# Side-chain replacements in a minibinder against PurQ

The target was phosphoribosylformylglycinamidine synthase subunit PurQ from Pyrococcus furiosus: MVKFAVVVFPGTNCDFETVEAIKRAGGKAERVWYKDSIKDYDGVVIPGGFSYADYLRAGAIAARQRIMEEIRELAEEGRPILGICNGFQILTEAGLLPGALRPNKIPRFLCKWVHLKVVDVRTPFTYLYEEGEVVRMPIAHAEGNYYIDDPSKVRIVFQYSDEKGSITEEANPNGSVLNIAGVANMEGNILGMMPHPERASHYFLGSEDGLKVFKGMVEWVRS

The starting 93-residue minibinder was: QEVKLTASVVQDEEGKWAAMLILYDPNGKNLAAQMPEKADSAEAVVALMKEKNGNATITEIPDKEVKKPPGQRRFEVVVPASEAETFLDLLQQ

The two are predicted to dock like this:
């Protein structure tokens, strides 16, 4: 009975993988066009896609604002909200998470597997991980360079690390502040992350390390 | 030997179309390419992909769950395994 909205904007491209990851986690998922309502869902995932700077015009802005207000209302009810890659950027632009995503330090598209240290295990998305656990997930982005003036305004959830969990400059693929790969709001129910847990949700994808993000969301809503 | 990629072909609000392709490798290797070149239709984007590899077989994947046209179409792109990395490199030029 747990049902998640997977929001589809123009340019969304990881929506099918997100639906499958939620299903493997034991939940139900529906892809919902951003012009439609999501008020009846138990949680929300905004999957990755193209950068939307070129895809959002005045005619789409009002519809985007309406769905982001619905997301804000669900978040205020304690519902889990997950933004993956471009979805993280959307959350920062809507003011649901502080900070901004900037072009990668070396300005090119990155596509590779990274190691992540799980730093905060007290969120709906991470409580099934062990603190300090090192996981593998893929990245695919040109604008993953997270910036925030005051890191105390967020919960740091994932950090780029080496395979042993050390937070090193070499492990940071994009120049993000403090090797940040993912952050949550202070309540913990809104998570933005650059790595793609939906592409690490089955052994056929090369890792199941991301599946616990979705399992956590599903179990959280059921409790 | 062949490899399969998923191409997401998307329309911007000016009506132009572009592609992003992702190779899912069971051994944990993800390869992706985003075409900088835009075209006037999804079919024109498919034609551009075929120009970069004439051996590519490109088949649209149906999307029946989204009620309104999202300006997004999805294709399975099959290329010889030995040509996949070159194909992705050419698409990014």

The site on PurQ combined loops (including F9 to C14, F50, R57, F109 and R199), strands (V8, R31, W33, W113, P138 to A140) and helices (D15, E17, Y55, L205). All structures and binding effects here were computed, not measured. Each step made replacements in the best binder so far, called the reference.

## Step 1

The binder bearing E to D at position 14, Y to N at 24 and K to R at 29 was predicted to perform like the start. Neither design docked convincingly, so no contacts could explain these loop and strand replacements. The start remained the reference.

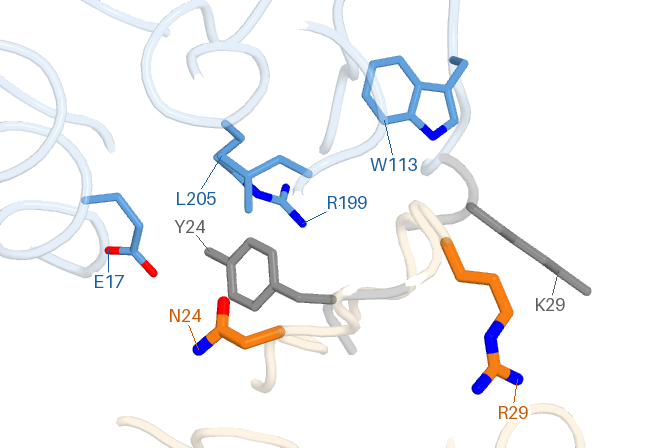
Y to N at 24 and K to R at 29 (old side chains gray, new orange), with target E17, W113, R199 and L205 in blue. Dashes in these pictures mark polar contacts in a single prediction; the text follows the consensus of the predictions, so the two can differ.

## Step 2

The variant with V to N at position 10 performed worse in the predictions and was dropped. Asparagine generally suits strands less than valine does, which may have mattered in strand 1, but there was no reliable pose to inspect.

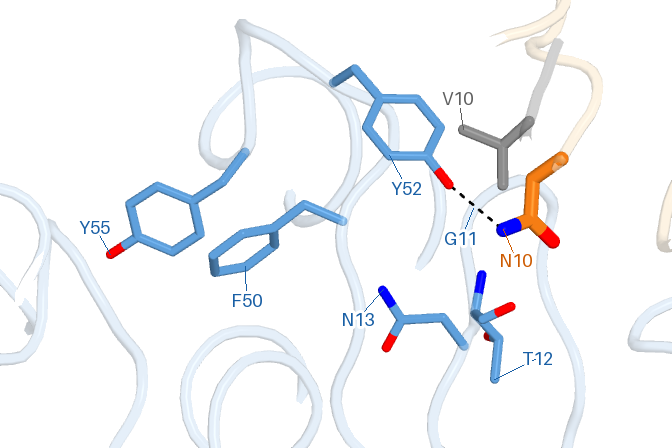
V to N at 10, with target N13, F50 and Y55.

## Step 3

With P to D at position 69, the design was a slightly stronger predicted binder. It now had a credible pose, with the loop aspartate against target W33. Removing proline may have let the loop settle. This became the reference.

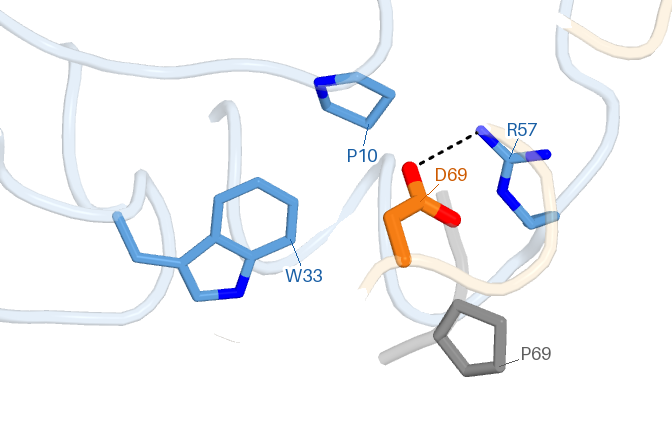
P to D at 69, the old binder overlaid on the new pose, with target P10, W33 and R57.

## Step 4

E to Q at position 13, Y to H at 24 and D to M at 69 made predicted binding weaker. Previously, binder E13 had grazed target D54, binder Y24 had hydrogen-bonded to target E17 and touched L205, and binder D69 had met target W33. The pose became uncertain, no single replacement could be blamed, and all were discarded.

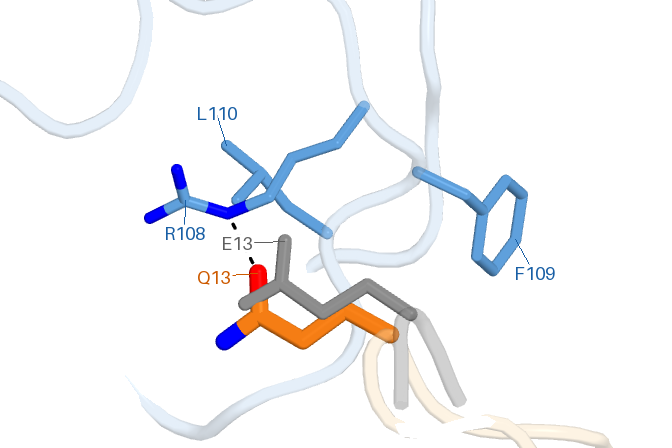
E to Q at 13, the old binder overlaid on the new pose, with target R108, F109 and L110.

## Step 5

For A to W at position 19 and A to Q at 32, the prediction was a loss of affinity. These strand alanines had respectively brushed target F50 and rested on target F109. The variant had no dependable pose, perhaps because one or both larger side chains did not fit. The reference stood.

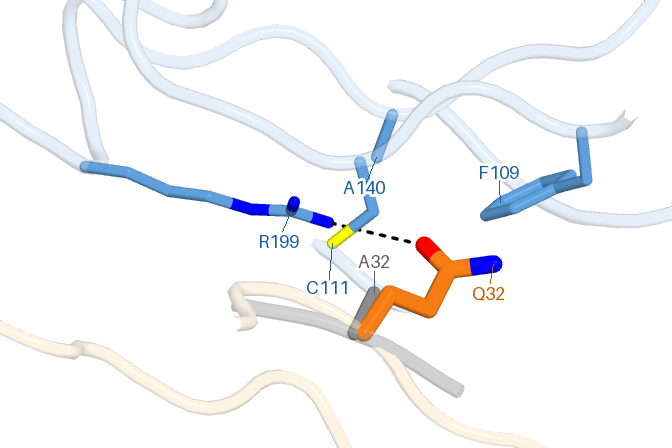
A to Q at 32, with target F109, C111, A140 and R199.

## Step 6

With I to S at position 22, the target was expected to be held about as tightly. The strand 2 isoleucine had leaned on target R199, whereas serine only skimmed it and target N13. The pose shifted, and new hydrogen bonds to target R57 and R199 may have offset lost packing on F50 and L205. Isoleucine stayed.

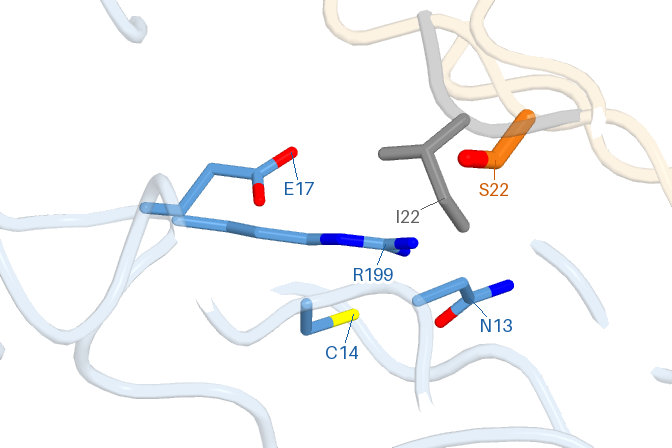
I to S at 22, with target N13, C14, E17 and R199.

## Step 7

The binder bearing E to L at position 65 far outperformed the reference in the predictions and replaced it. The loop glutamate had lain against target R31; leucine kept that contact and added target V8, suggesting that this spot rewarded nonpolar packing despite the nearby charge. Elsewhere, binder N30 gained contact with target W113, while binder I22 left target R199.

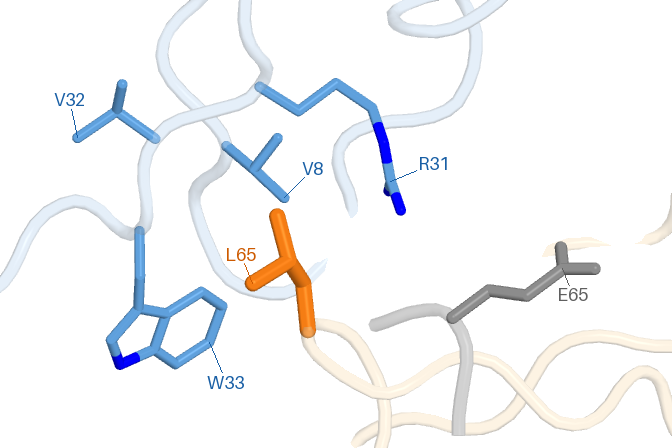
E to L at 65, the old binder overlaid on the new pose, with target V8, R31 and W33.

## Step 8

The variant with Q to K at position 11 and Q to W at 72 performed better in the modelling, and both were kept. Binder Q11 had grazed target R57, while lysine found no steady partner. In strand 5, binder Q72 had touched target P10 and hydrogen-bonded to the G11 backbone. Tryptophan instead spread across target V8 to T12 and W33.

That broad packing was the likelier source of the gain, although it was not tested alone. Binder D69 meanwhile lost a salt bridge to target R57.

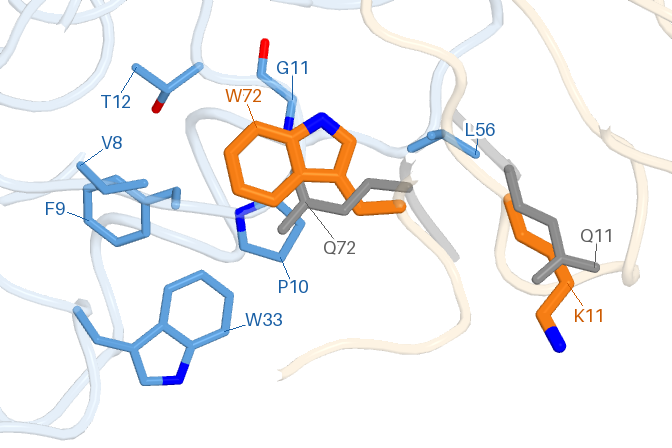
Q to W at 72 and Q to K at 11, with target V8 to T12, W33 and L56.

## Step 9

With E to Y at position 13 and D to Y at 69, the design was a weaker predicted binder and was set aside. Binder E13 had hardly reached target I61, whereas tyrosine lay against target Y52, D54, R57 and I61. Binder Y69 kept target P10 and W33 and added Y52. Extra contact was evidently not enough. One possible cost was the lost backbone hydrogen bond from binder L23 to target R199.

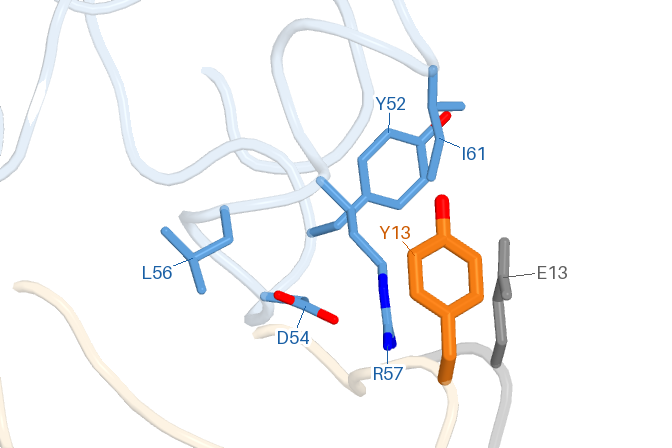
E to Y at 13, with target Y52, D54, R57 and I61.

## Step 10

E to Y at position 13, G to M at 28 and M to L at 35 left predicted binding about the same. The tyrosine hydrogen-bonded to target R57, but binder M28 only brushed target W113, where glycine had made a backbone hydrogen bond. Neither loop residue at binder position 35 made steady contact. Gains and losses may have cancelled, and nothing was carried forward.

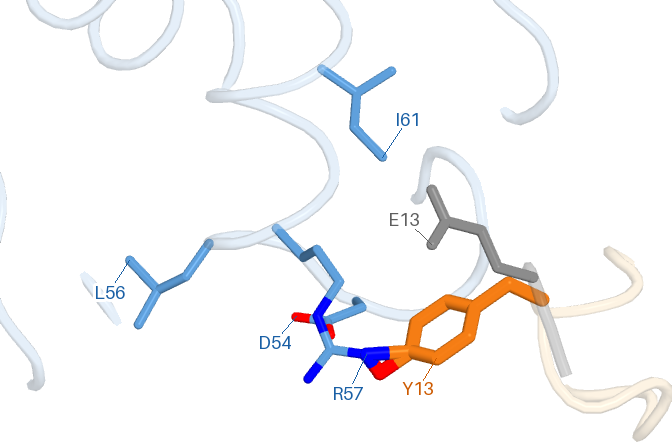
E to Y at 13, with target D54, L56, R57 and I61.

## Step 11

For V to W at position 10 and K to W at 68, the prediction was a large loss of affinity. Valine had sat against target F50 and the loop lysine against target W33. With two tryptophans the binder could no longer be placed reliably, possibly through crowding at either spot. Both were rejected.

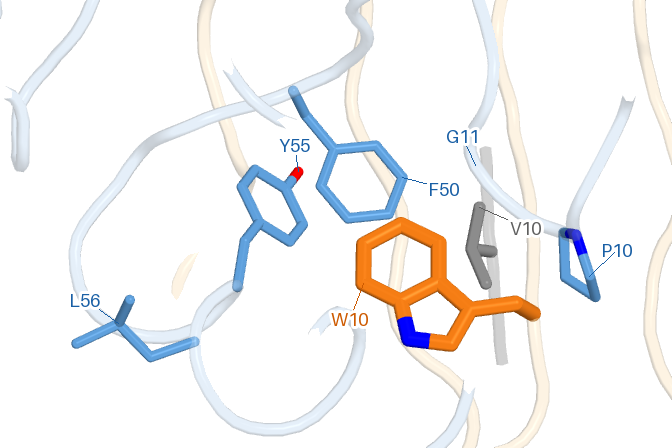
V to W at 10, with target P10, F50 and Y55.

## Step 12

With M to L at position 20, I to V at 22 and N to D at 27, the target was expected to be held far more weakly. Position 20 kept target F50 and F109, but 22 moved from target N13 to A140, and 27 traded a glancing contact with target F204 for one with R136.

The shifted pose lost the hydrogen bonds from binder L23 and N30 to target R199, which may explain why such conservative replacements cost so much. None was kept.

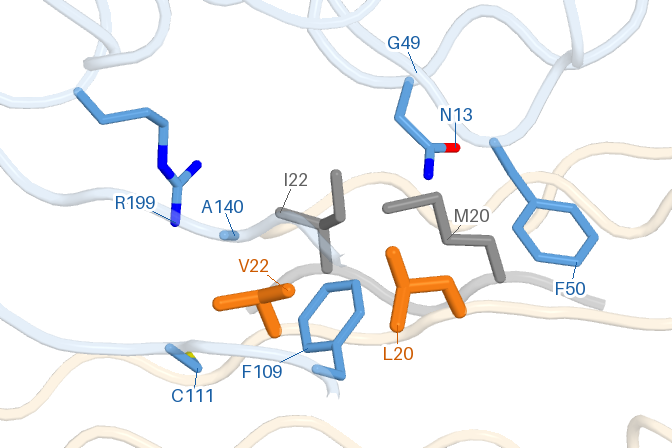
M to L at 20 and I to V at 22, with target N13, F50, F109, A140 and R199.

## Step 13

The binder bearing L to D at position 65 fell far short of the reference in predicted binding. Leucine had covered target V8, R31 and W33. Aspartate offered only a salt bridge to target R31, and binder K68 and D69 lost packing too. As in step 7, nonpolar coverage seemed worth more here than a complementary charge. Leucine stayed.

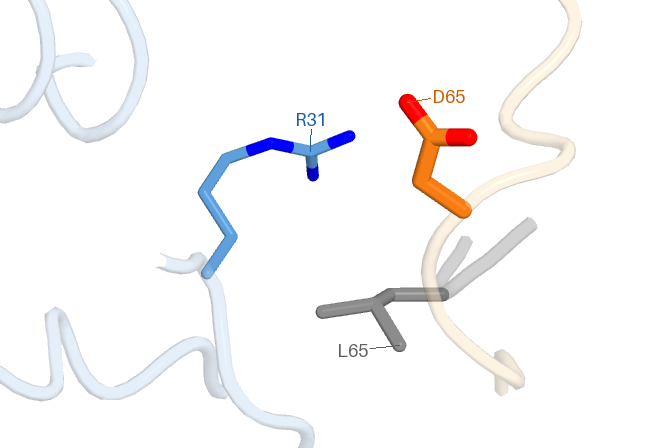
L to D at 65, the old binder overlaid on the new pose, with target R31.

## Step 14

The variant with N to M at position 30 performed worse in the predictions. The strand 3 asparagine had hydrogen-bonded to target R199 and the backbone of target K112 and I139. Methionine packed against target P138, A140 and R199 but lacked the amide for those bonds, a plausible reason for the loss. Binder L23 also lost its bond to target R199. Asparagine was retained.

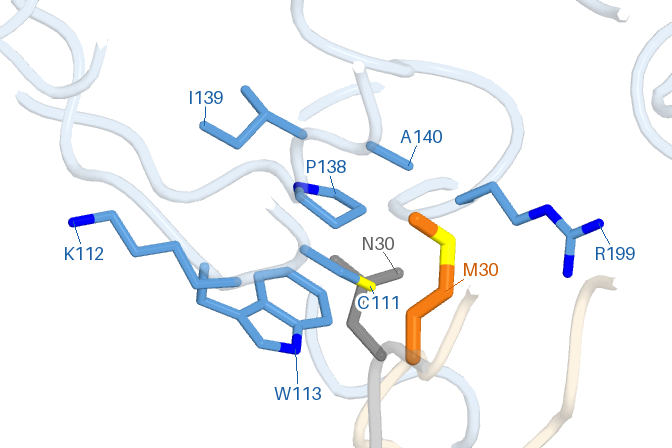
N to M at 30, with target K112, P138, I139, A140 and R199.

## Step 15

With A to S at position 18, L to G at 23 and K to R at 29, the design was a stronger predicted binder, and all three were adopted. Serine touched target F50 less than alanine had, glycine preserved the backbone bond to target R199, and arginine just reached target W113, where lysine had had no steady contact.

These contacts hardly explained the gain. It may have been indirect, since binder S8 now packed against target F50, and binder I22 and Y24 against target R199.

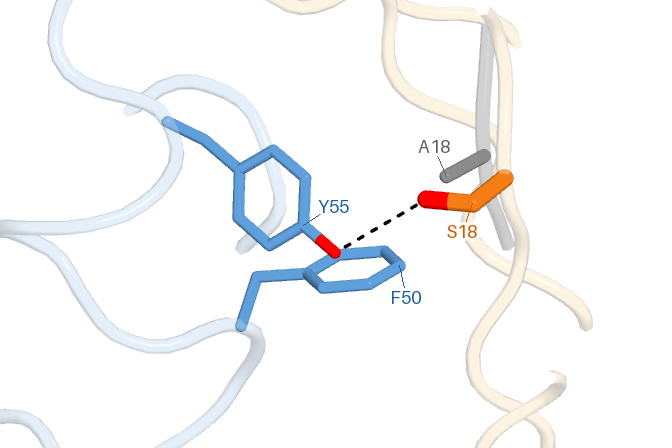
A to S at 18, with target F50 and Y55.

## The resulting design and what PurQ wants

The best design combined steps 3, 7, 8 and 15, had a confidently modelled interface, and was predicted to bind far better than the start: QEVKLTASVVKDEEGKWSAMLIGYDPNGRNLAAQMPEKADSAEAVVALMKEKNGNATITEIPDKLVKKDPGWRRFEVVVPASEAETFLDLLQQ

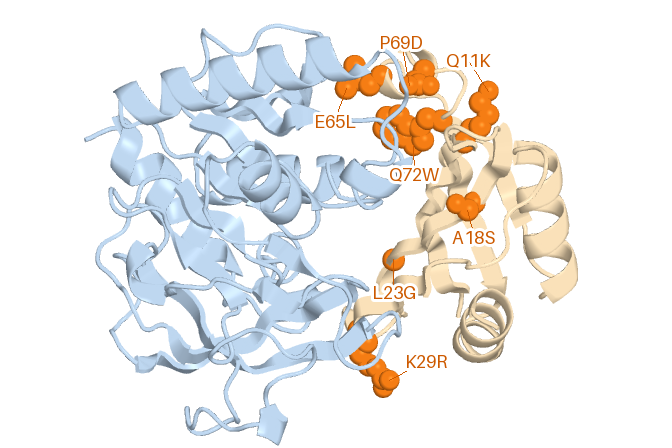
The final complex, with the target pale blue, the binder pale orange and side chains that differ from the start as orange spheres.

The predictions favored hydrophobic cover around target V8 and W33: leucine at binder position 65, the clearest single result, and probably a large aromatic at 72. Nearby, aspartate slightly beat proline at 69, and binder D63, D69 and R74 formed salt bridges with target R31, R57 and D15, respectively.

Along the binder's strands, the favored design placed modest nonpolar side chains (V10, M20, A32) against target F50 or F109. It surrounded target R199 with hydrogen bonds from the binder's N30 amide, Y24 and backbone at 23.

The predictions argued against an acidic residue at binder position 65, methionine at 30 and asparagine at 10. Added bulk at 10, 19, 32, 68 or 69 also looked risky, though it was only tried in combinations. Replacements that gained packing while giving up the backbone bond to target R199 consistently fared worse.